Editing a nanobody against a bacterial plasmid maintenance system killer protein

The target is a bacterial plasmid maintenance system killer protein, or possibly one domain of it: MIINFKCKETEKVFKGEHSKKFSPDVAKTGKRKLDMLHASYKEQDLRVPPANRFEKLQGDLKGFYSIRINDQFRLIFQFRDGNAYNAYIDDYHK

The starting nanobody, numbered sequentially rather than by an antibody scheme, is: QVQLVESGGGLVQAGGTLKLSCAASGSVSIILGAAWYRQAPGKQRELVASILRDGFKFYADSVKGRFTISKDNAENTLYLRMNSLKPEDTAVYYCKAVQSEGNRLVDYWGQGTQVTVSS

A model of the two together, with the target as the first chain:
């Protein structure tokens, strides 16, 4: 279950509200990925489908995970005991 | 230090209605989110509905339009009103609360209440 968000624009995408930050395609795919994350019970649920490109992040983002939205954007979050924290959509290639 | 107790389960015919309750007691503090899960025999536990602290509600596709989650903050109670029940809704229903305790977030689970829907 997603408990909170790092940014308001990602929260708008999850709630089905219009976001000025993300294109319609990013928002549509982002919503689908956020719904999946919210419904996830275990970390293993996030590894499927393989297109998620589920990844445990390192360095300054140690303790964070990502799943793919598209070639440019990822959904980034902490995940522990079936809950997701500090979720946000960001440009992964920067 | 928080106890969650579900009630309102039982046997009901298809098309019927039930209202589940989950009362929180003990060291209740800031609840960031609460949810109903269910588990049928031989299946994994699945999210049914959730409500965040700000009142935002989420429903699994299988229950949208039939189930309503709500909360009463004054009574520390979570509800699930289930309309148009189907045999596929037969499961043990569990409530979950995520509480903020200092710098930690703690999950609490109820013991579950059986819902059986007969055709």
């Amino acid at each position: 279950m997603i408990i909170n968000f790092k940014c308001k624009e990602t929260e708008k995408v999850f709630k089905g509200e219009h976001s000025k930050k993300f294109s319609p395609d990013v928002a549509k795919t982002g919503k689908r990925k956020l719904d999946m994350l919210h419904a996830s019970y275990k970390e293993q649920d996030l590894r499927v489908p393989p297109a998620n490109r589920f990844e445990k992040l390192q360095g300054d983002l140690k303790g964070f995970y990502s799943i793919r939205i598209n070639d440019q954007f990822r959904l980034i979050f902490q995940f522990r005991d079936g809950n997701a924290y500090n979720a946000y959509i960001d440009d992964y290639h920067k | 230090q928080v106890q969650l107790v579900e009630s309102g389960g039982g046997l009901v015919q298809a098309g019927g209605t039930l209202k589940l309750s989950c009362a929180a007691s003990g060291s209740v503090s800031i609840i960031l989110g609460a949810a109903w899960y269910r588990q049928a025999p031989g299946k994994q536990r699945e999210l049914v509905a959730s409500i965040l602290r700000d009142g935002f509600k989420f429903y699994a596709d299988s229950v949208k339009g039939r189930f309503t989650i709500s909360k009463d903050n004054a009574e520390n109670t979570l509800y699930l009103r289930m309309n148009s029940l189907k045999p596929e809704d037969t499961a043990v229903y569990y409530c979950k609360a995520v509480q903020s305790e200092g710098n930690r977030l703690v999950d609490y689970w109820g013991q579950g209440t059986q819902v059986t829907v007969s055709s």

All structures and outcomes here are computed, and none has been confirmed by experiment.

The first candidate carries p.Leu52Phe in CDR2, where the leucine only grazes the target's Ile2. With this edit in the starting design, predicted binding improves. Phe52 rests against the target's Phe14 and His38, probably because its broad ring reaches aromatic surfaces that leucine misses. This candidate becomes the incumbent, the best design so far.

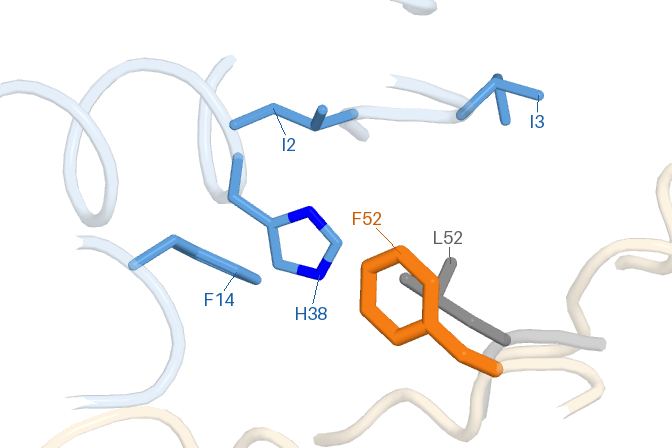
The p.Leu52Phe edit beside target Ile2, Ile3, Phe14 and His38, with the old side chain in gray, the new one in orange and target residues in blue. Dashes in these pictures mark polar contacts in a single prediction; a bond that most other predictions lack is treated as absent in the text.

Next, p.Phe52Thr replaces the ring lying against the target's Phe14 and His38. Predicted affinity is compromised, and Phe52 stays. Threonine makes no lasting contact, and the binder's Phe58 also loses touch with Phe14. A small polar side chain seems unable to span this gap.

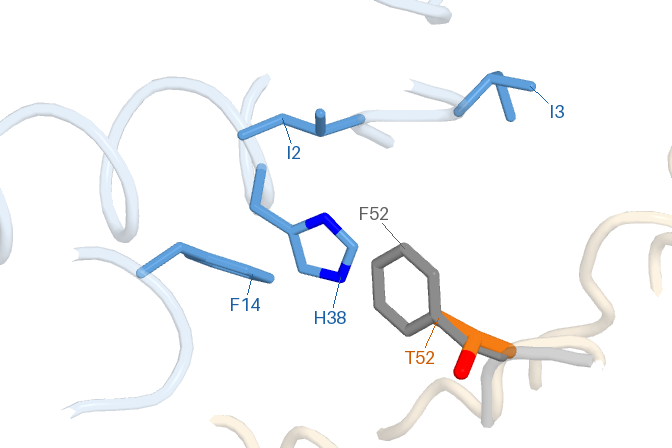
The p.Phe52Thr edit with target Ile2, Ile3, Phe14 and His38.

The edit p.Asp54Leu removes a CDR2 carboxylate that forms a salt bridge with the target's Lys15 while sitting near the like-charged Glu11. The computed effect is highly unfavorable, so Asp54 is kept. No reliable bound arrangement emerges, leaving no new contacts to inspect. The salt bridge plausibly outweighs any repulsion from Glu11, and leucine is a poor partner for either charge.

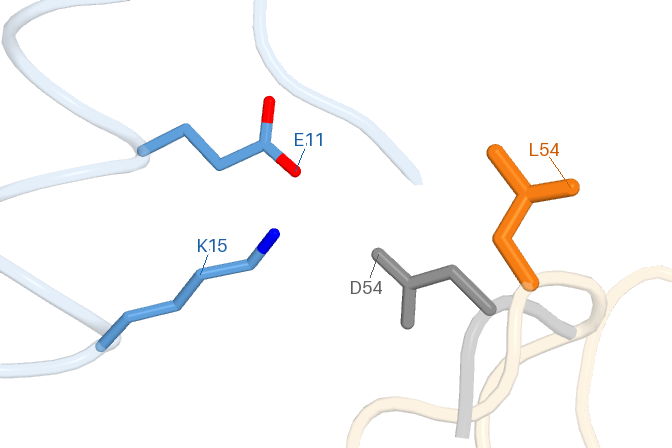
The p.Asp54Leu edit with target Glu11 and Lys15.

In p.Phe56Tyr + p.Ser100Asp, the old CDR2 phenylalanine lies against the target's Phe14 and Lys15, while the CDR3 serine has no stable contact. Modelled binding gets better, and both edits enter the incumbent. Tyr56 keeps the same partners, and Asp100 makes no stable contact either. Elsewhere, the binder's framework Gln44 now meets the target's Tyr41 and Lys42 and hydrogen-bonds to its Asp45, while the binder's Phe58 leaves Phe14. The gain may reflect a shift in how the nanobody sits, but this candidate cannot assign it to either edit.

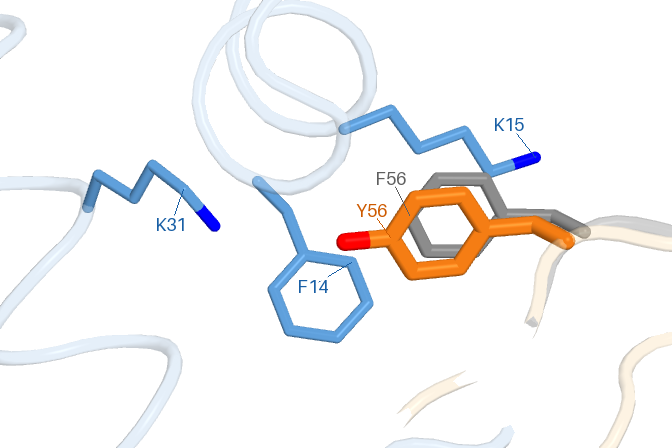
The p.Phe56Tyr edit with target Phe14, Lys15 and Lys31.

The pair p.Phe52Ile + p.Asp107Asn alters the ring against the target's Phe14 and His38 and a CDR3 aspartate hydrogen-bonded to its Asn83. When both are introduced, predicted binding declines, and neither is kept. Ile52 only brushes the target's Ile2 and Lys15, whereas Asn107 retains the Asn83 bond and adds one to the target's Asp81 backbone. The binder's Gln44 contacts disappear. Loss of the ring is a plausible cause, although the edits are not separated here.

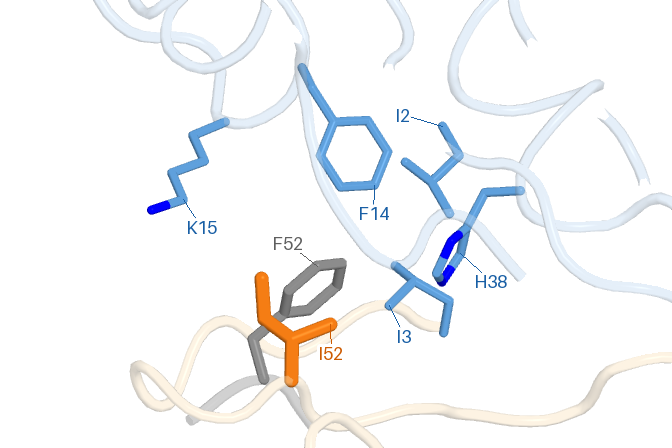
The p.Phe52Ile edit with target Ile2, Phe14, Lys15 and His38.

With p.Phe52Lys + p.Val98Leu, the same ring is replaced along with a CDR3 valine that touches the target's Ile3. Predicted affinity is severely compromised, and the incumbent stands. The complex cannot be modelled with confidence. A charge in the aromatic patch could be costly, and a longer residue at 98 could crowd Ile3, but the blame cannot be divided.

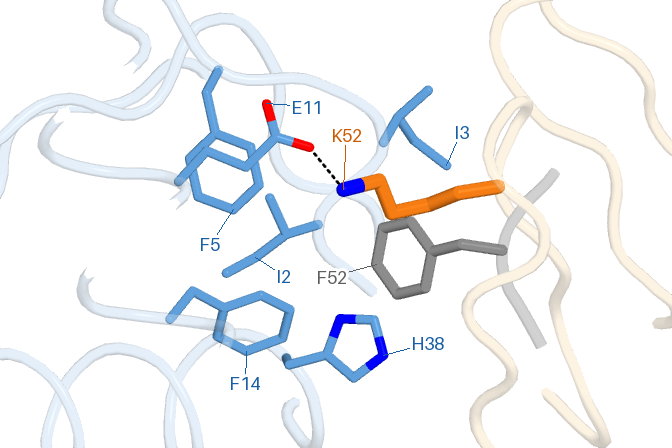
The p.Phe52Lys edit with target Ile2, Ile3, Phe5, Glu11, Phe14 and His38.

The candidate p.Phe58Tyr + p.Asp107Asn changes a CDR2 ring resting on the target's Asp35 and His38, plus the aspartate bonded to its Asn83. The computed effect is roughly neutral, so the incumbent stays. Tyr58 keeps its partners and adds the target's Phe14, and Asn107 again bonds to Asn83 and the Asp81 backbone. However, the binder's Tyr37 and Gln44 lose packing around the target's Tyr41. Unless the edits offset each other, both seem tolerated, which points toward Ile52 as the earlier liability.

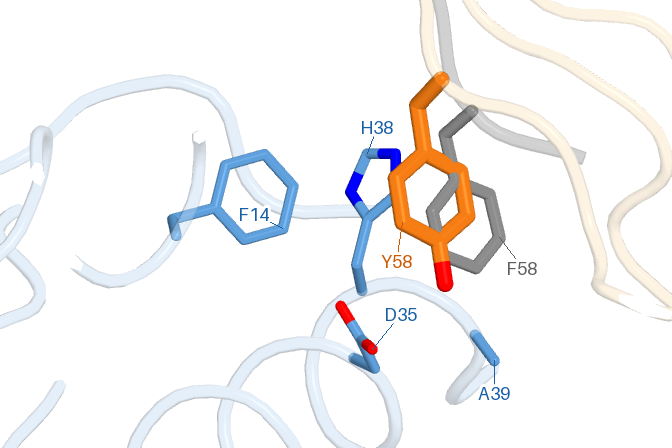
The p.Phe58Tyr edit with target Phe14, Asp35, His38 and Ala39.

The reversion p.Tyr56Phe takes the hydroxyl off the ring lying against the target's Phe14 and Lys15. Modelled binding stays about where it was, and Tyr56 is retained. Phenylalanine keeps both contacts, and the binder's Phe58 regains Phe14. The hydroxyl thus appears dispensable. This suggests that Asp100 contributes to the earlier gain, though it has no direct contact to explain how.

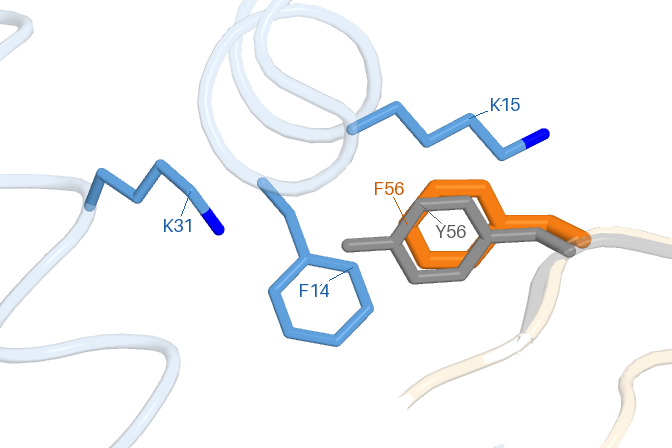
The p.Tyr56Phe edit with target Phe14, Lys15 and Lys31.

Next, p.Phe58Ile replaces the ring resting on the target's Asp35 and His38. With this edit in the incumbent, predicted binding declines, so Phe58 remains. Isoleucine touches the target's Phe14 and His38 but not Asp35, and the binder's Tyr56 loses its packing with Phe14. A flat ring probably covers this helical surface better than a compact, branched side chain.

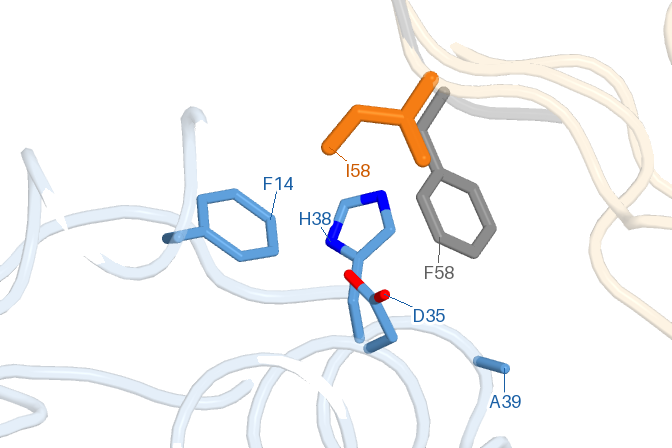
The p.Phe58Ile edit with target Phe14, Asp35, His38 and Ala39.

In CDR3, p.Leu105Phe changes a leucine that leans on the target's Tyr85. Predicted affinity is improved, and this candidate becomes the incumbent. Phe105 keeps Tyr85 and also reaches the target's Ile3. The larger ring likely buries more nonpolar surface by bridging the two.

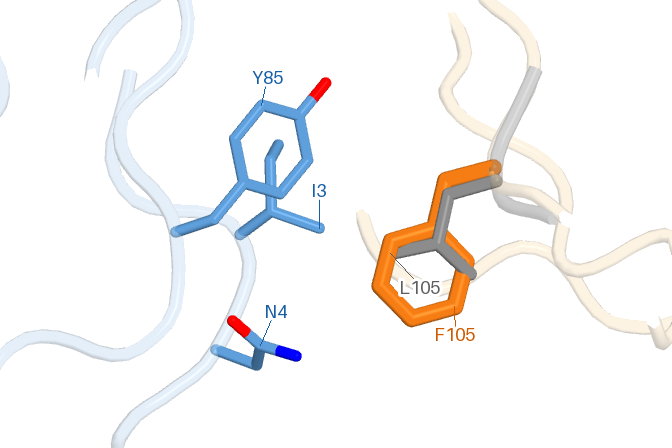
The p.Leu105Phe edit with target Ile3, Asn4 and Tyr85.

The edit p.Tyr56Gly removes a side chain that packs against the target's Phe14 and Lys15 and, in the current incumbent, hydrogen-bonds to the Phe14 backbone. The computed effect is strongly unfavorable, and the edit is dropped. Glycine holds no lasting contact, and the binder's Gln44 slips off the target's Tyr41. Lost packing is the likely cost, perhaps compounded by a more flexible loop.

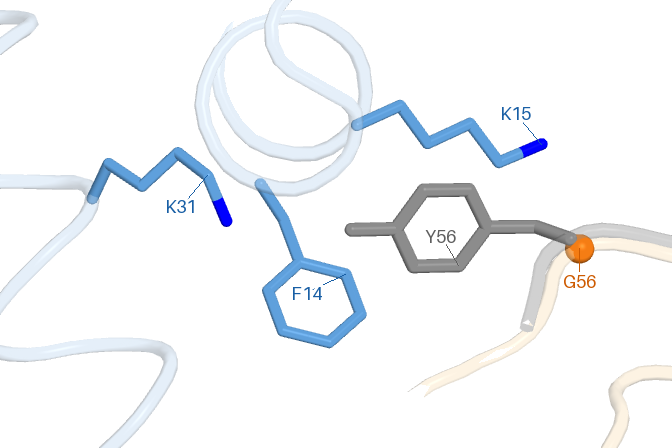
The p.Tyr56Gly edit with target Phe14, Lys15 and Lys31.

With p.Tyr56Leu, an aliphatic side chain takes over from that tyrosine against the target's Phe14 and Lys15. Modelled binding gets worse, though less so than with glycine, and Tyr56 stays. Leucine touches both residues but lacks the backbone hydrogen bond. Since phenylalanine, which also has no hydroxyl, is tolerated earlier, the missing ring is the likelier explanation.

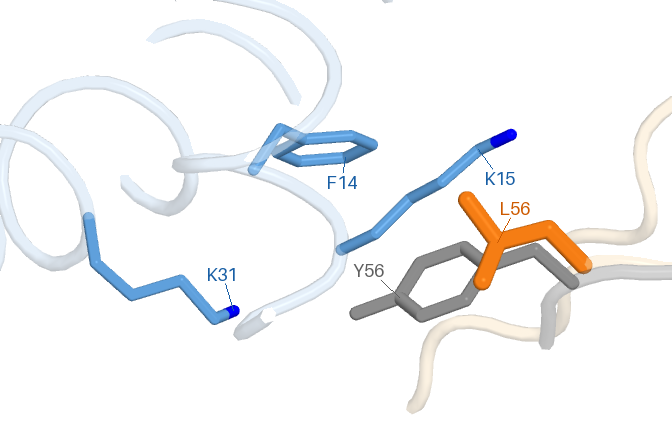
The p.Tyr56Leu edit with target Phe14, Lys15 and Lys31.

The edit p.Val98Gln replaces the valine that touches the target's Ile3. When it is introduced, predicted binding declines, and Val98 is kept. Glutamine still meets Ile3, while the binder's Phe58 and Lys96 gain contact with the target's Phe14 and Met1, respectively. These contacts do not explain the decline, but a flexible polar side chain may suit Ile3 less well than a compact hydrophobic one.

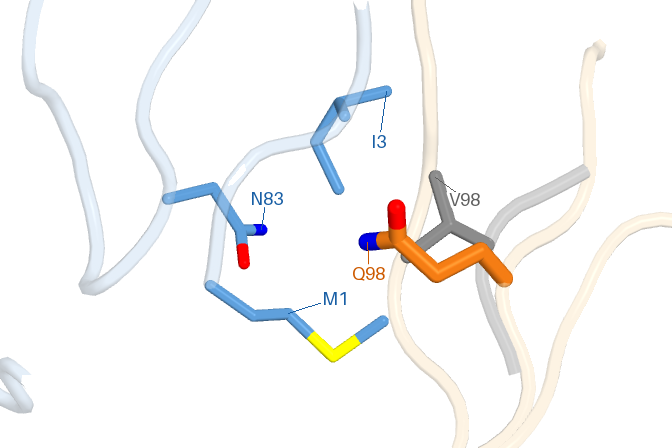
The p.Val98Gln edit with target Met1, Ile3 and Asn83.

Next, p.Asp107Arg reverses the charge of the residue hydrogen-bonded to the target's Asn83. Predicted affinity is severely compromised, so Asp107 stays. Arginine bonds to the target's Asp81 backbone but loses Asn83. The binder's Ala35 gains the target's Met1, yet its Gln44 loses the target's Tyr41 and Asp45, and its Tyr56 loses the backbone bond. Given that asparagine seems tolerated, arginine's length or positive charge may be disturbing the wider fit.

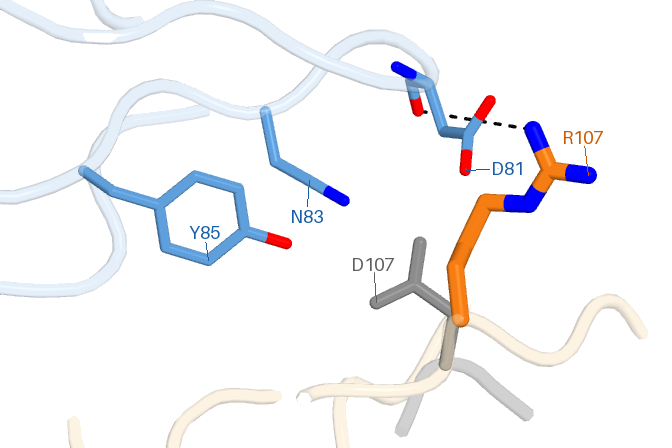
The p.Asp107Arg edit with target Asp81, Asn83 and Tyr85.

The pair p.Ser50Gly + p.Tyr56Phe changes a CDR2 serine hydrogen-bonded to the target's His38 and the tyrosine that engages its Phe14 and Lys15. The computed effect is highly unfavorable, and neither edit is kept. Gly50 has no stable contact, Phe56 keeps the packing without the backbone bond, and the binder's Gln44 loses the target's Tyr41 and Asp45. Because p.Tyr56Phe alone is neutral in an earlier incumbent, losing Ser50 is the likelier cause.

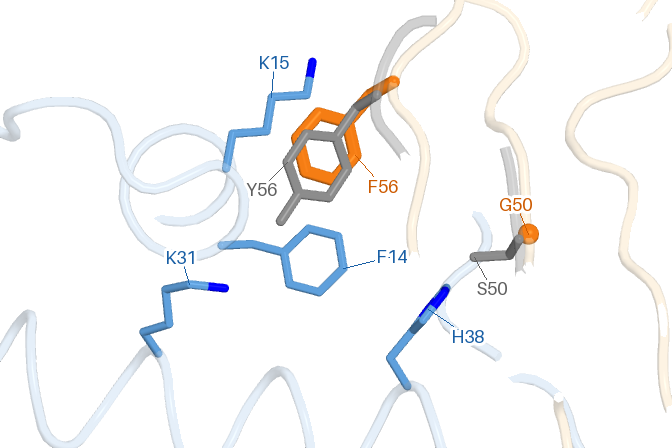
The p.Ser50Gly + p.Tyr56Phe edits with target Phe14, Lys15, Lys31 and His38.

In CDR1, p.Ala34Gln lengthens a residue that just brushes the target's Met1. Modelled binding stays about the same, and the incumbent is unchanged. Glutamine likewise only skims Met1, so its extra length appears to find nothing useful.

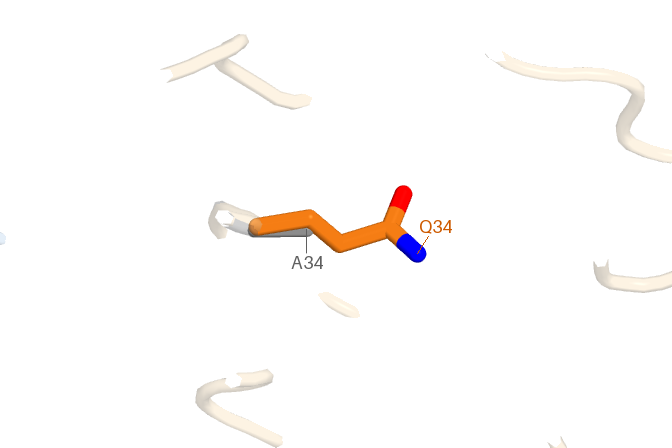
The p.Ala34Gln edit, with no target residue close enough to be drawn.

The best design overall carries p.Leu52Phe + p.Phe56Tyr + p.Ser100Asp + p.Leu105Phe. It has a confidently modelled interface and is predicted to bind far better than the starting nanobody.

Its sequence is: QVQLVESGGGLVQAGGTLKLSCAASGSVSIILGAAWYRQAPGKQRELVASIFRDGYKFYADSVKGRFTISKDNAENTLYLRMNSLKPEDTAVYYCKAVQDEGNRFVDYWGQGTQVTVSS

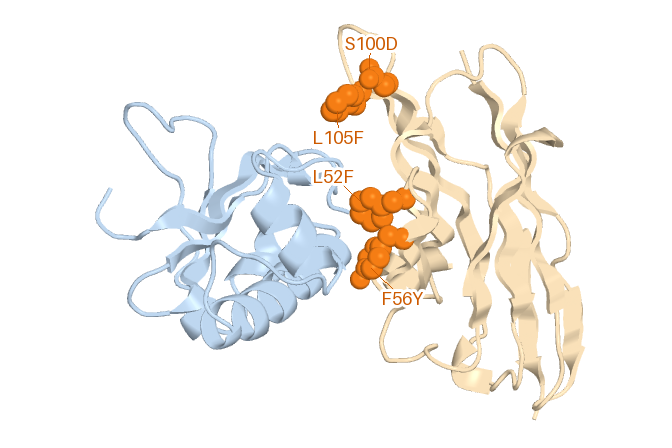
The whole final complex, with the target in pale blue, the binder in pale orange and the side chains that differ from the start as orange spheres.

Against this target, the predictions favor aromatic CDR2 residues around the target's Phe14, Lys15, Asp35 and His38: phenylalanine at binder position 52, and phenylalanine or tyrosine at 56 and probably 58. Beside them, they favor Ser50 bonding to the target's His38 and Asp54 pairing with its Lys15. In CDR3, they favor compact, hydrophobic Val98 against the target's Ile3, Phe105 spanning its Ile3 and Tyr85, and a short hydrogen-bonding residue at 107, aspartate or perhaps asparagine, for its Asn83. The binder's Asp100 may help indirectly. Framework residues Tyr37, Gln44, Arg45 and Trp109 surround the target's Tyr41, though their value is not tested directly.

The predictions argue against trading the CDR2 rings for small or aliphatic side chains, removing the polar groups at binder positions 50 and 54, and placing glutamine at 98 or arginine at 107.